Designing a minibinder against a Complex 1 LYR domain protein

The target was a Complex 1 LYR protein domain-containing protein from Stramenopiles, possibly just one domain of it. Its site combined helical surfaces around Tyr27 and Tyr68 with loops around Tyr71 and Asp81. Nothing was tested at the bench: all structures and effects on binding were model predictions.

Target sequence: MMSSARSLYRQMLSEAKRIKHYNVREYALRRVKIGFEENRGLTGSEASAAYEEGVAQLGVLRRQAAIYNMYPTEASVMEHDRTAIPHN

Starting binder, 91 residues: MIVTKEKFYKIMSKAYEEAKEKYKQSYKDPEDFINSMTEMTFKGKDKLNVSLDDLAKVVLLYMLFLFPVETIDPKEFEEDIKEIIEEVLSQ

The predicted pose of the binder on its target:
């Protein structure tokens, strides 16, 4: 049972790492890590509820990672600023 | 178009509220996400020079994180975002 929570955490990290959009990926990774730390000391029904919420969040994360990988958006806004030639 | 960080945040907030009302869903802590994306998109700069189409696409993809894809009609909502952008940038 302990390995289930750790396995869930690893799966969430793995899915977050698949997100191609840098800003969203870094945010997702941060939220996964914060969520794990916030739930670390929970026991009993609180731990069970947190685990169930984590499973639901993993499903959402999988779907969002797949969607983001269809949309190459980060480069247009940020690369434009980084590679723009000065006008003067 | 020249977009300030303040205007970008306002565009994101209005897009979130429109999606929330239209699709009857909400995200747990939308302000944390919106603020984080605003700061990371600007990377310490005060302004972006970006087209209407590119800005709308970026805002759309940030909103897709907050709402499941089944909830949002991406094509329809992208047009809604363009209207929001034009409204905010006009005043």
């Amino acid at each position: 049972m302990m390995s289930s929570a750790r396995s869930l955490y690893r799966q969430m990290l793995s899915e977050a790492k698949r997100i191609k959009h840098y800003n969203v990926r870094e945010y997702a990774l941060r939220r996964v890590k914060i969520g794990f730390e916030e739930n670390r000391g929970l026991t009993g029904s609180e731990a069970s509820a947190a685990y169930e919420e984590g499973v639901a969040q993993l499903g959402v994360l999988r779907r969002q990672a797949a969607i983001y990988n269809m949309y190459p958006t980060e480069a247009s806004v940020m690369e434009h600023d980084r590679t723009a030639i000065p006008h003067n | 178009m020249i977009v300030t960080k303040e205007k970008f945040y306002k565009i994101m907030s209005k897009a979130y509220e429109e999606a929330k009302e239209k699709y009857k869903q909400s995200y747990k802590d939308p302000e944390d996400f919106i603020n984080s994306m605003t700061e990371m998109t600007f990377k310490g700069k005060d302004k972006l020079n970006v087209s209407l189409d590119d800005l709308a696409k970026v805002v759309l993809l940030y909103m897709l994180f907050l709402f499941p894809v089944e909830t949002i009609d991406p094509k329809e909502f992208e047009e809604d975002i363009k209207e929001i952008i034009e409204e905010v940038l006009s005043q």

The starting binder, the first running best, met the target mainly through its second and third helices.

The first mutant, binder Thr41 to Leu with Lys57 to Thr, ranked lower. Leu41, in helix 2, settled against target Met78, which threonine had only grazed, while position 57 in helix 3 stayed marginal. Binder Met40 lost target Glu26, possibly offsetting the new hydrophobic contact.

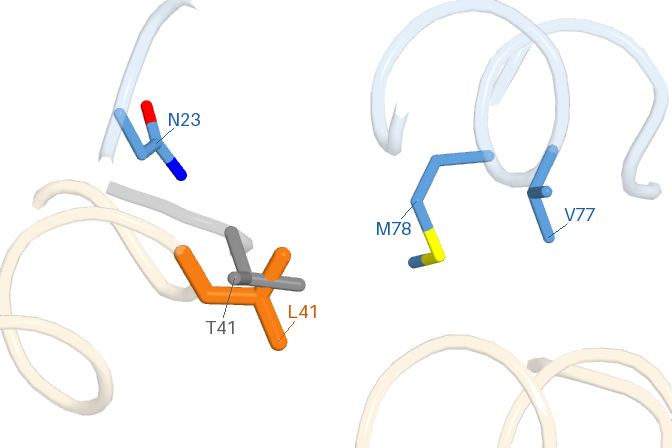
Thr41 to Leu near target Asn23, Val77 and Met78, with the old side chain gray, the new one orange and target residues blue. Each close-up shows one of several predicted models, with close polar atoms joined by dashes; the text goes by what most predictions agree on, which may be fewer bonds.

Binder Asp32 to Leu with Tyr62 to Asp was far less likely to bind, by the model, and could not be placed reliably. Asp32, in helix 2, had engaged target Tyr27, Arg30 and Arg31. Tyr62, in helix 3, had covered target His21 and Val24 and hydrogen-bonded to Asn23, a reach aspartate lacks. Either mutation could have been responsible.

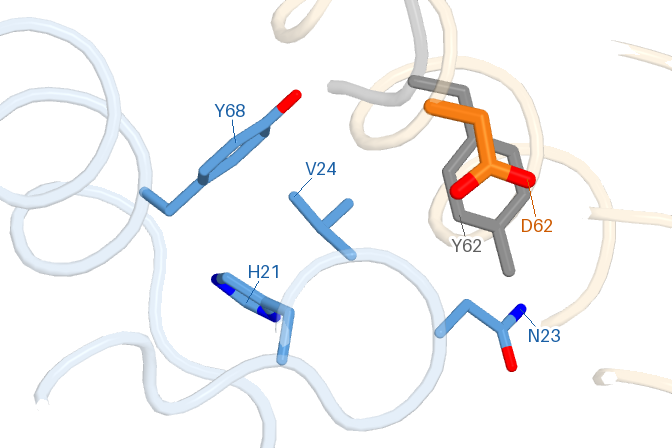
Tyr62 to Asp beside target His21, Asn23, Val24 and Tyr68.

Changing binder Met40 to Gln and Phe65 to Asp also ranked far lower, with no dependable docking. Met40, in helix 2, had lain against target Asn23 and Glu26, and Phe65, in helix 3, against Val24, Tyr27 and Tyr68. A charge among those hydrophobic neighbours was plausibly costly.

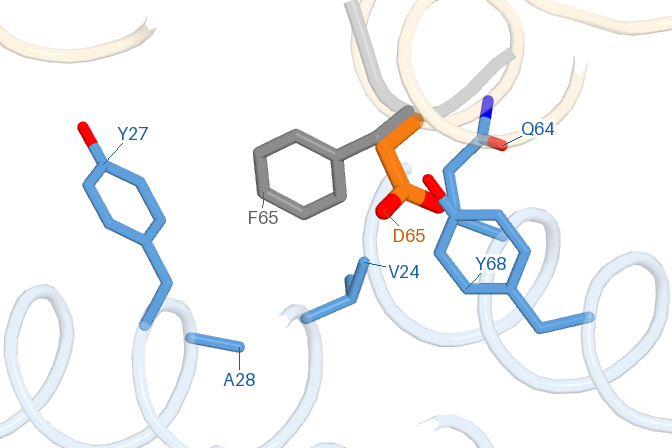
Phe65 to Asp, laid onto the earlier pose, among target Val24, Tyr27, Ala28, Gln64 and Tyr68.

Binder Leu48 to Pro left the ranking about unchanged. This strand position went from brushing target Asp81 to brushing Met78, so probably had little to lose.

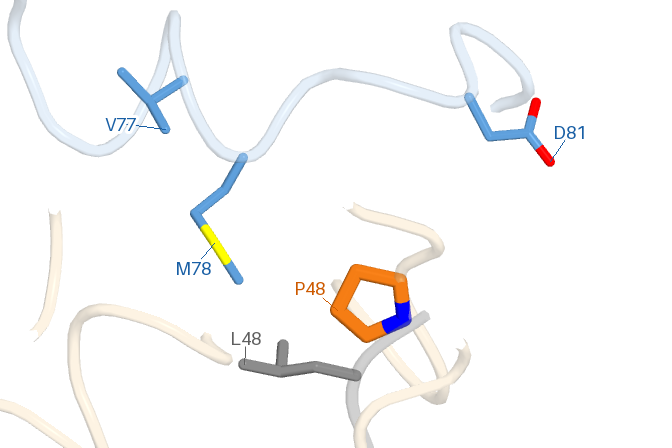
Leu48 to Pro near target Val77, Met78 and Asp81.

With binder Thr41 to Tyr, the mutant ranked about level. The ring reached target His80 and the binder shifted, but an added contact brought no predicted benefit.

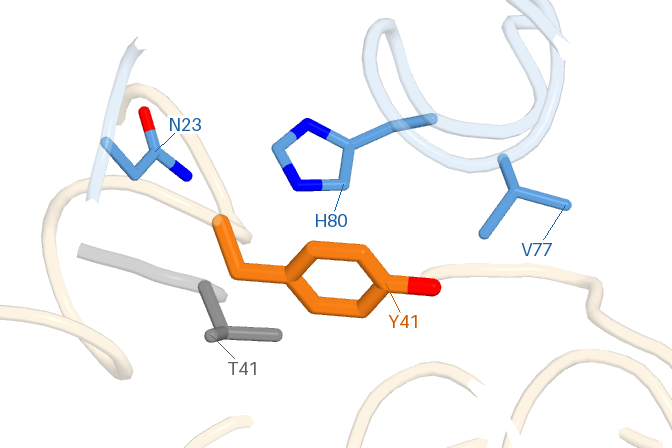
Thr41 to Tyr near target Asn23, Val77 and His80.

Binder Met40 to Gln with Thr41 to Asn ranked lower. Asn41 reached target Met78, but Gln40 kept Asn23 without Glu26, and binder Met37 left target Val24. Two polar replacements may have loosened the packing of helix 2.

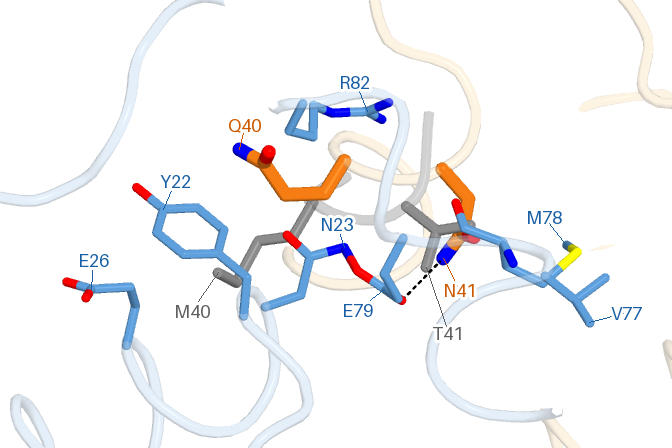
Met40 to Gln and Thr41 to Asn near target Asn23, Glu26 and Met78.

Pairing binder Met40 to Phe with Leu61 to Met made binding less likely, by the model. Phe40 also lost target Glu26, perhaps being too rigid to follow methionine's path. Met61, in helix 3, kept target Tyr68 and Tyr71 and traded Thr73 for Glu74.

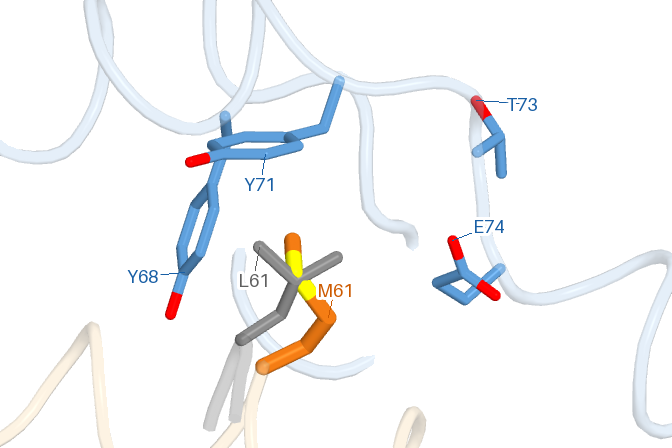
Leu61 to Met beside target Tyr68, Tyr71, Thr73 and Glu74.

Binder Lys57 to Tyr with Val58 to Asn ranked far higher and became the running best. These helix 3 positions had scarcely met the target. Now Tyr57 rested on target Tyr71 and hydrogen-bonded to the Pro72 backbone, while Asn58 hydrogen-bonded to Ser76 and touched Met78. Loops expose polar groups, which probably suited both side chains, though neither was tried alone.

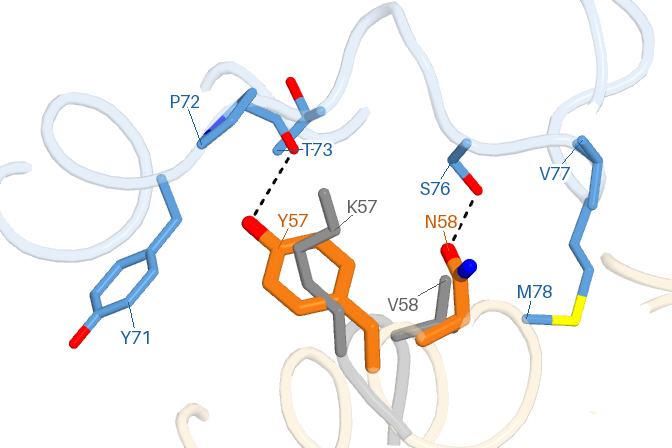
Lys57 to Tyr and Val58 to Asn along target Tyr71, Pro72, Ser76 and Met78.

Binder Phe33 to Trp, in helix 2, ranked lower. The larger ring added target Val24 to the existing Tyr27 contact, but the binder moved and its Asp32 lost the salt bridge to target Arg30. The bulk seemed hard to accommodate.

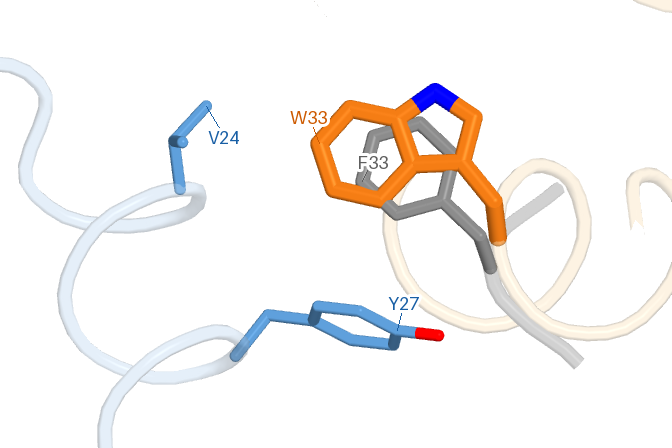
Phe33 to Trp against target Val24 and Tyr27.

After binder Leu55 to Tyr, binding was less likely, by the model. This helix 3 position gave up its light touch on target Met78, and binder Phe65 lost a backbone hydrogen bond to target Tyr68. The larger residue may have disturbed the helix's seating.

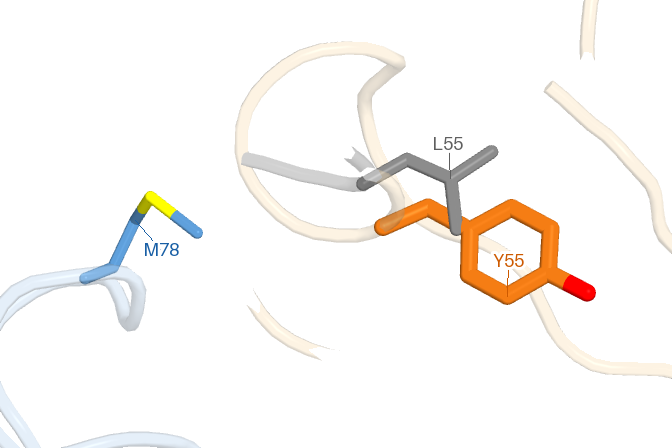
Leu55 to Tyr near target Met78.

Binder Lys43 to Leu with Phe65 to Leu ranked far lower. Loop position 43 lost only a glancing contact with target Asp81. Leu65 kept target Val24 and Tyr27 but lost Gln64, which Phe65 reached in the running best, and other packing fell away. Leucine may have underfilled the ring's space.

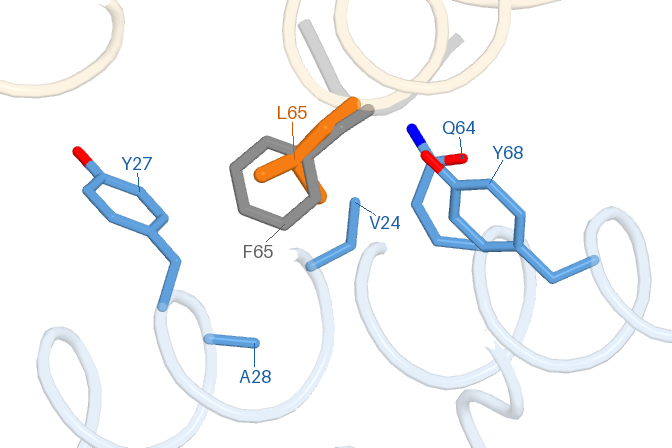
Phe65 to Leu among target Val24, Tyr27, Gln64 and Tyr68.

Binder Asp32 to Arg ranked about the same. Arginine still lay against target Tyr27, but gave up the hydrogen bond to it and the Arg30 salt bridge, and put a like charge beside Arg31. The acid therefore appeared dispensable.

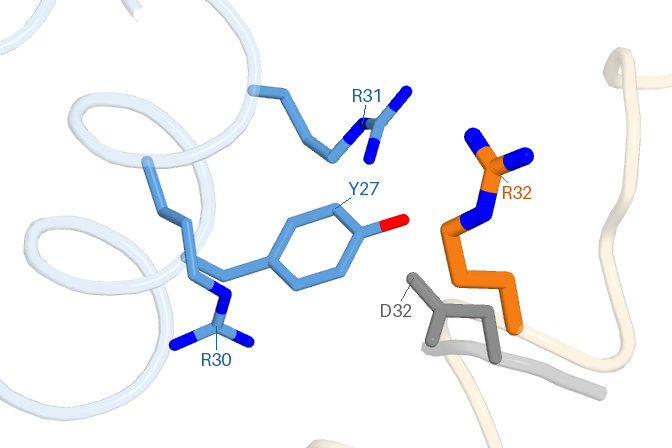
Asp32 to Arg beside target Tyr27, Arg30 and Arg31.

Binder Pro74 to Val was more likely to bind, by the model, and was carried forward. In helix 4, valine packed against target Tyr71, which proline had only skimmed, and binder Phe33 gained target Val24. This hydrophobic contact apparently outweighed binder Asp32 losing its salt bridge to target Arg30.

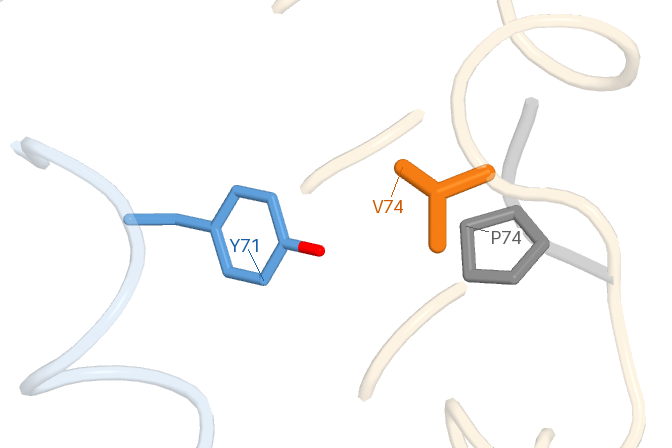
Pro74 to Val beside target Tyr71.

Binder Tyr57 to Leu with Asn58 to Glu ranked far lower. Glu58 hydrogen-bonded to target His21, Ser76 and the Val77 backbone. However, Leu57, though touching target Tyr71, had no hydroxyl for Pro72, and binder Val74 lost Tyr71. The new bonds may not have repaid those losses or the partial burial of a charge.

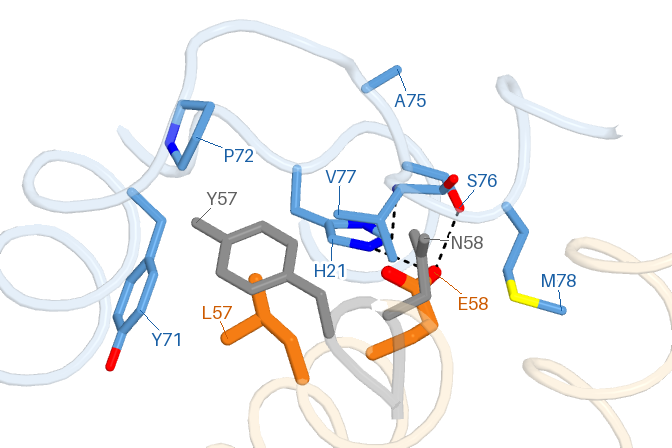
Tyr57 to Leu and Asn58 to Glu along target His21, Tyr71, Pro72, Ser76 and Val77.

The mutant combining binder Phe33 to Leu and Tyr57 to Met ranked lower. Leu33 kept target Tyr27 but not Val24, and Met57 lay against target Tyr71 and Pro72 without the hydrogen bond. Losing either aromatic residue could have explained it.

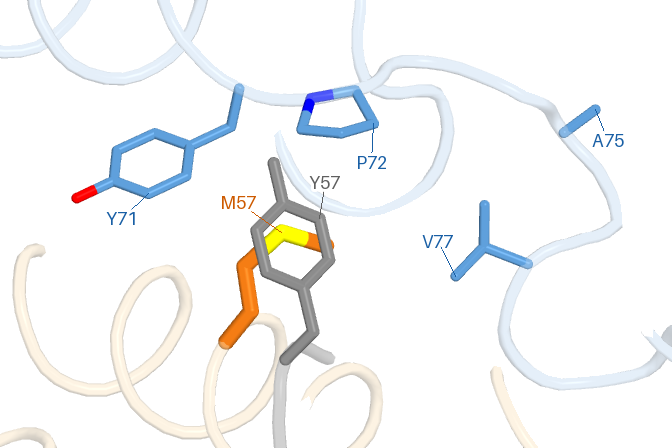
Tyr57 to Met near target Tyr71, Pro72, Ala75 and Val77.

Binder Phe33 to Gln alone was far less likely to bind, by the model. Glutamine hydrogen-bonded to target Tyr27 instead of packing on it and Val24. The binder shifted, and its Asp32 lost target Tyr27, suggesting that the phenyl ring had seated helix 2.

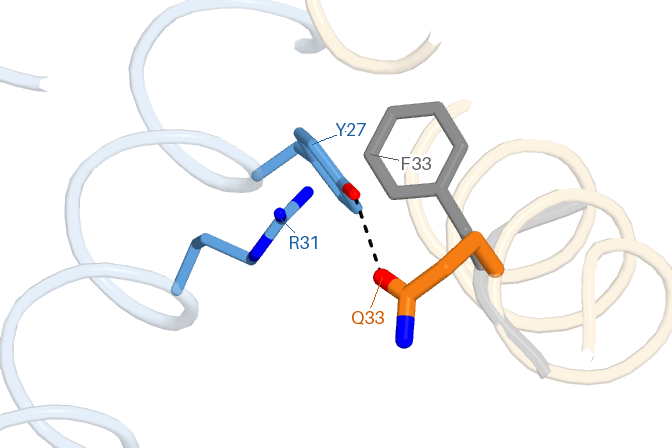
Phe33 to Gln near target Tyr27 and Arg31, with the old binder laid onto the new pose.

Binder Tyr57 to Val with Leu61 to Val ranked far lower. Val57 lost the bond to target Pro72 and hardly reached Tyr71. Val61 held target Tyr68 and touched Tyr71 but lost His21, and the binder moved. Valine is short and a poor helix former, which may have hurt helix 3.

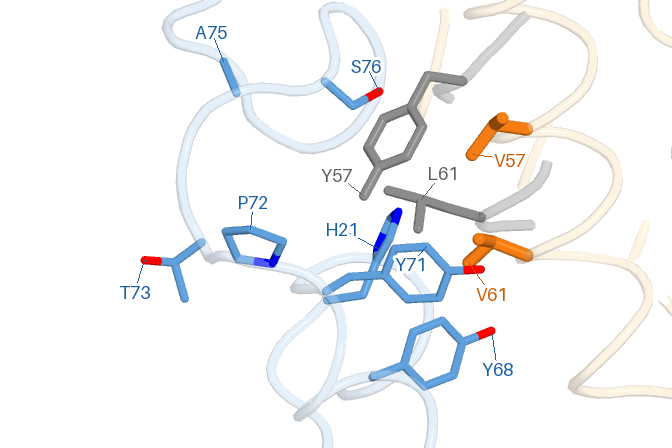
Tyr57 to Val and Leu61 to Val near target His21, Tyr68, Tyr71 and Pro72.

Mutating the binder's own Tyr27 to Phe made no real difference to the ranking. Both rings at this loop position only grazed target Gln64, so the hydroxyl seemed unimportant.

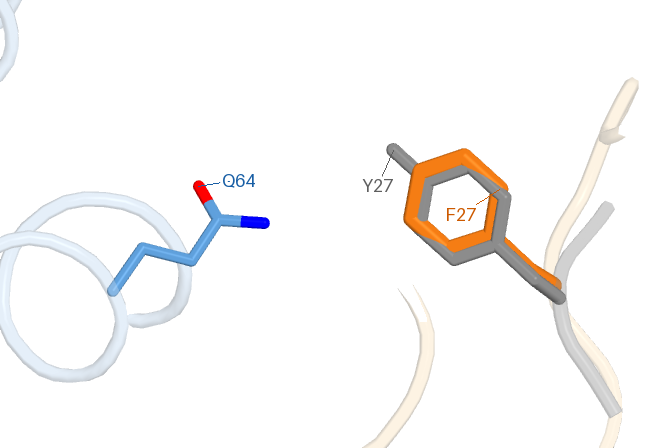
Binder Tyr27 to Phe near target Gln64.

Binder Lys24 to Gly with Asp54 to Glu ranked higher and became the running best. In helix 3, aspartate had only brushed target Val77, whereas the longer Glu54 packed against it and formed a salt bridge with Arg82. Loop position 24 had no steady contact before or after, but glycine may have let the loop adjust: binder Tyr27, Lys28 and Asp29 gained target Val60, Glu53 and Arg31, respectively. The two effects were not separated.

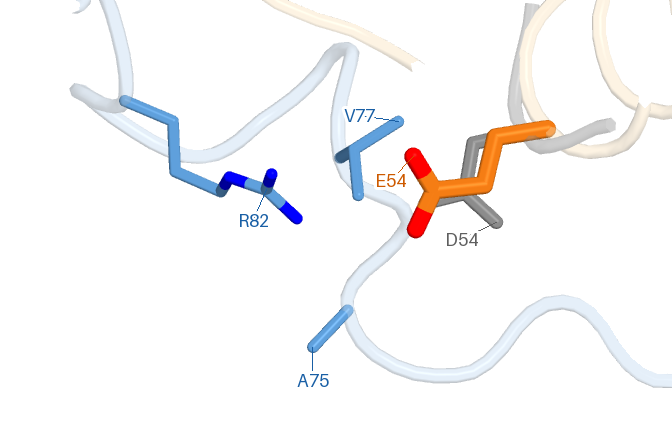
Asp54 to Glu near target Ala75, Val77 and Arg82.

That mutant was the overall best, carrying Lys24 to Gly, Asp54 to Glu, Lys57 to Tyr, Val58 to Asn and Pro74 to Val. It ranked far above the start, with a confidently predicted interface.

Final binder: MIVTKEKFYKIMSKAYEEAKEKYGQSYKDPEDFINSMTEMTFKGKDKLNVSLDELAYNVLLYMLFLFPVETIDVKEFEEDIKEIIEEVLSQ

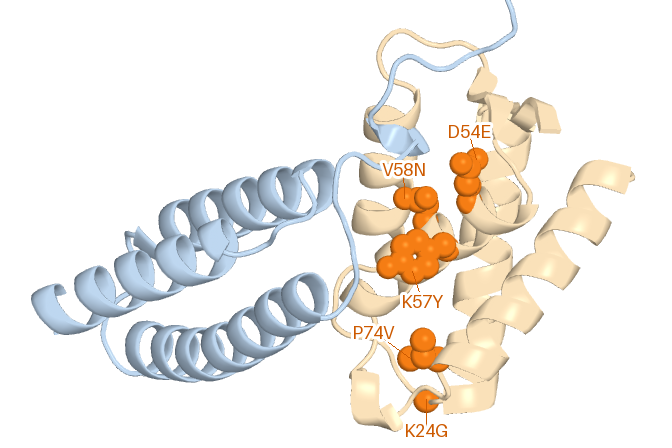
The final complex, target pale blue and binder pale orange, with side chains that differ from the start as orange spheres.

For this target, the predictions favored a hydrophobic centre on its Val24, Tyr27 and Tyr68, supplied by binder Phe33, Met37, Leu61, Tyr62 and Phe65, with Met40 alongside. The evidence was clearest for Phe33, where both a bulkier and a polar replacement ranked lower on their own. Positions 40, 61, 62 and 65 changed only in pairs, and Met37 never did.

Along the target's stretch from Tyr71 to Arg82, the predictions favored hydrogen-bonding side chains at binder 57 and 58, namely tyrosine and asparagine, a small hydrophobic residue at 74, and a long acid at 54 together with glycine at 24. Binder positions 27, 32, 41 and 48 each tolerated a substitution. The predictions argued against charged or smaller residues in the centre, aliphatic residues at 57, tyrosine at 55, and trading established packing for extra hydrogen bonds.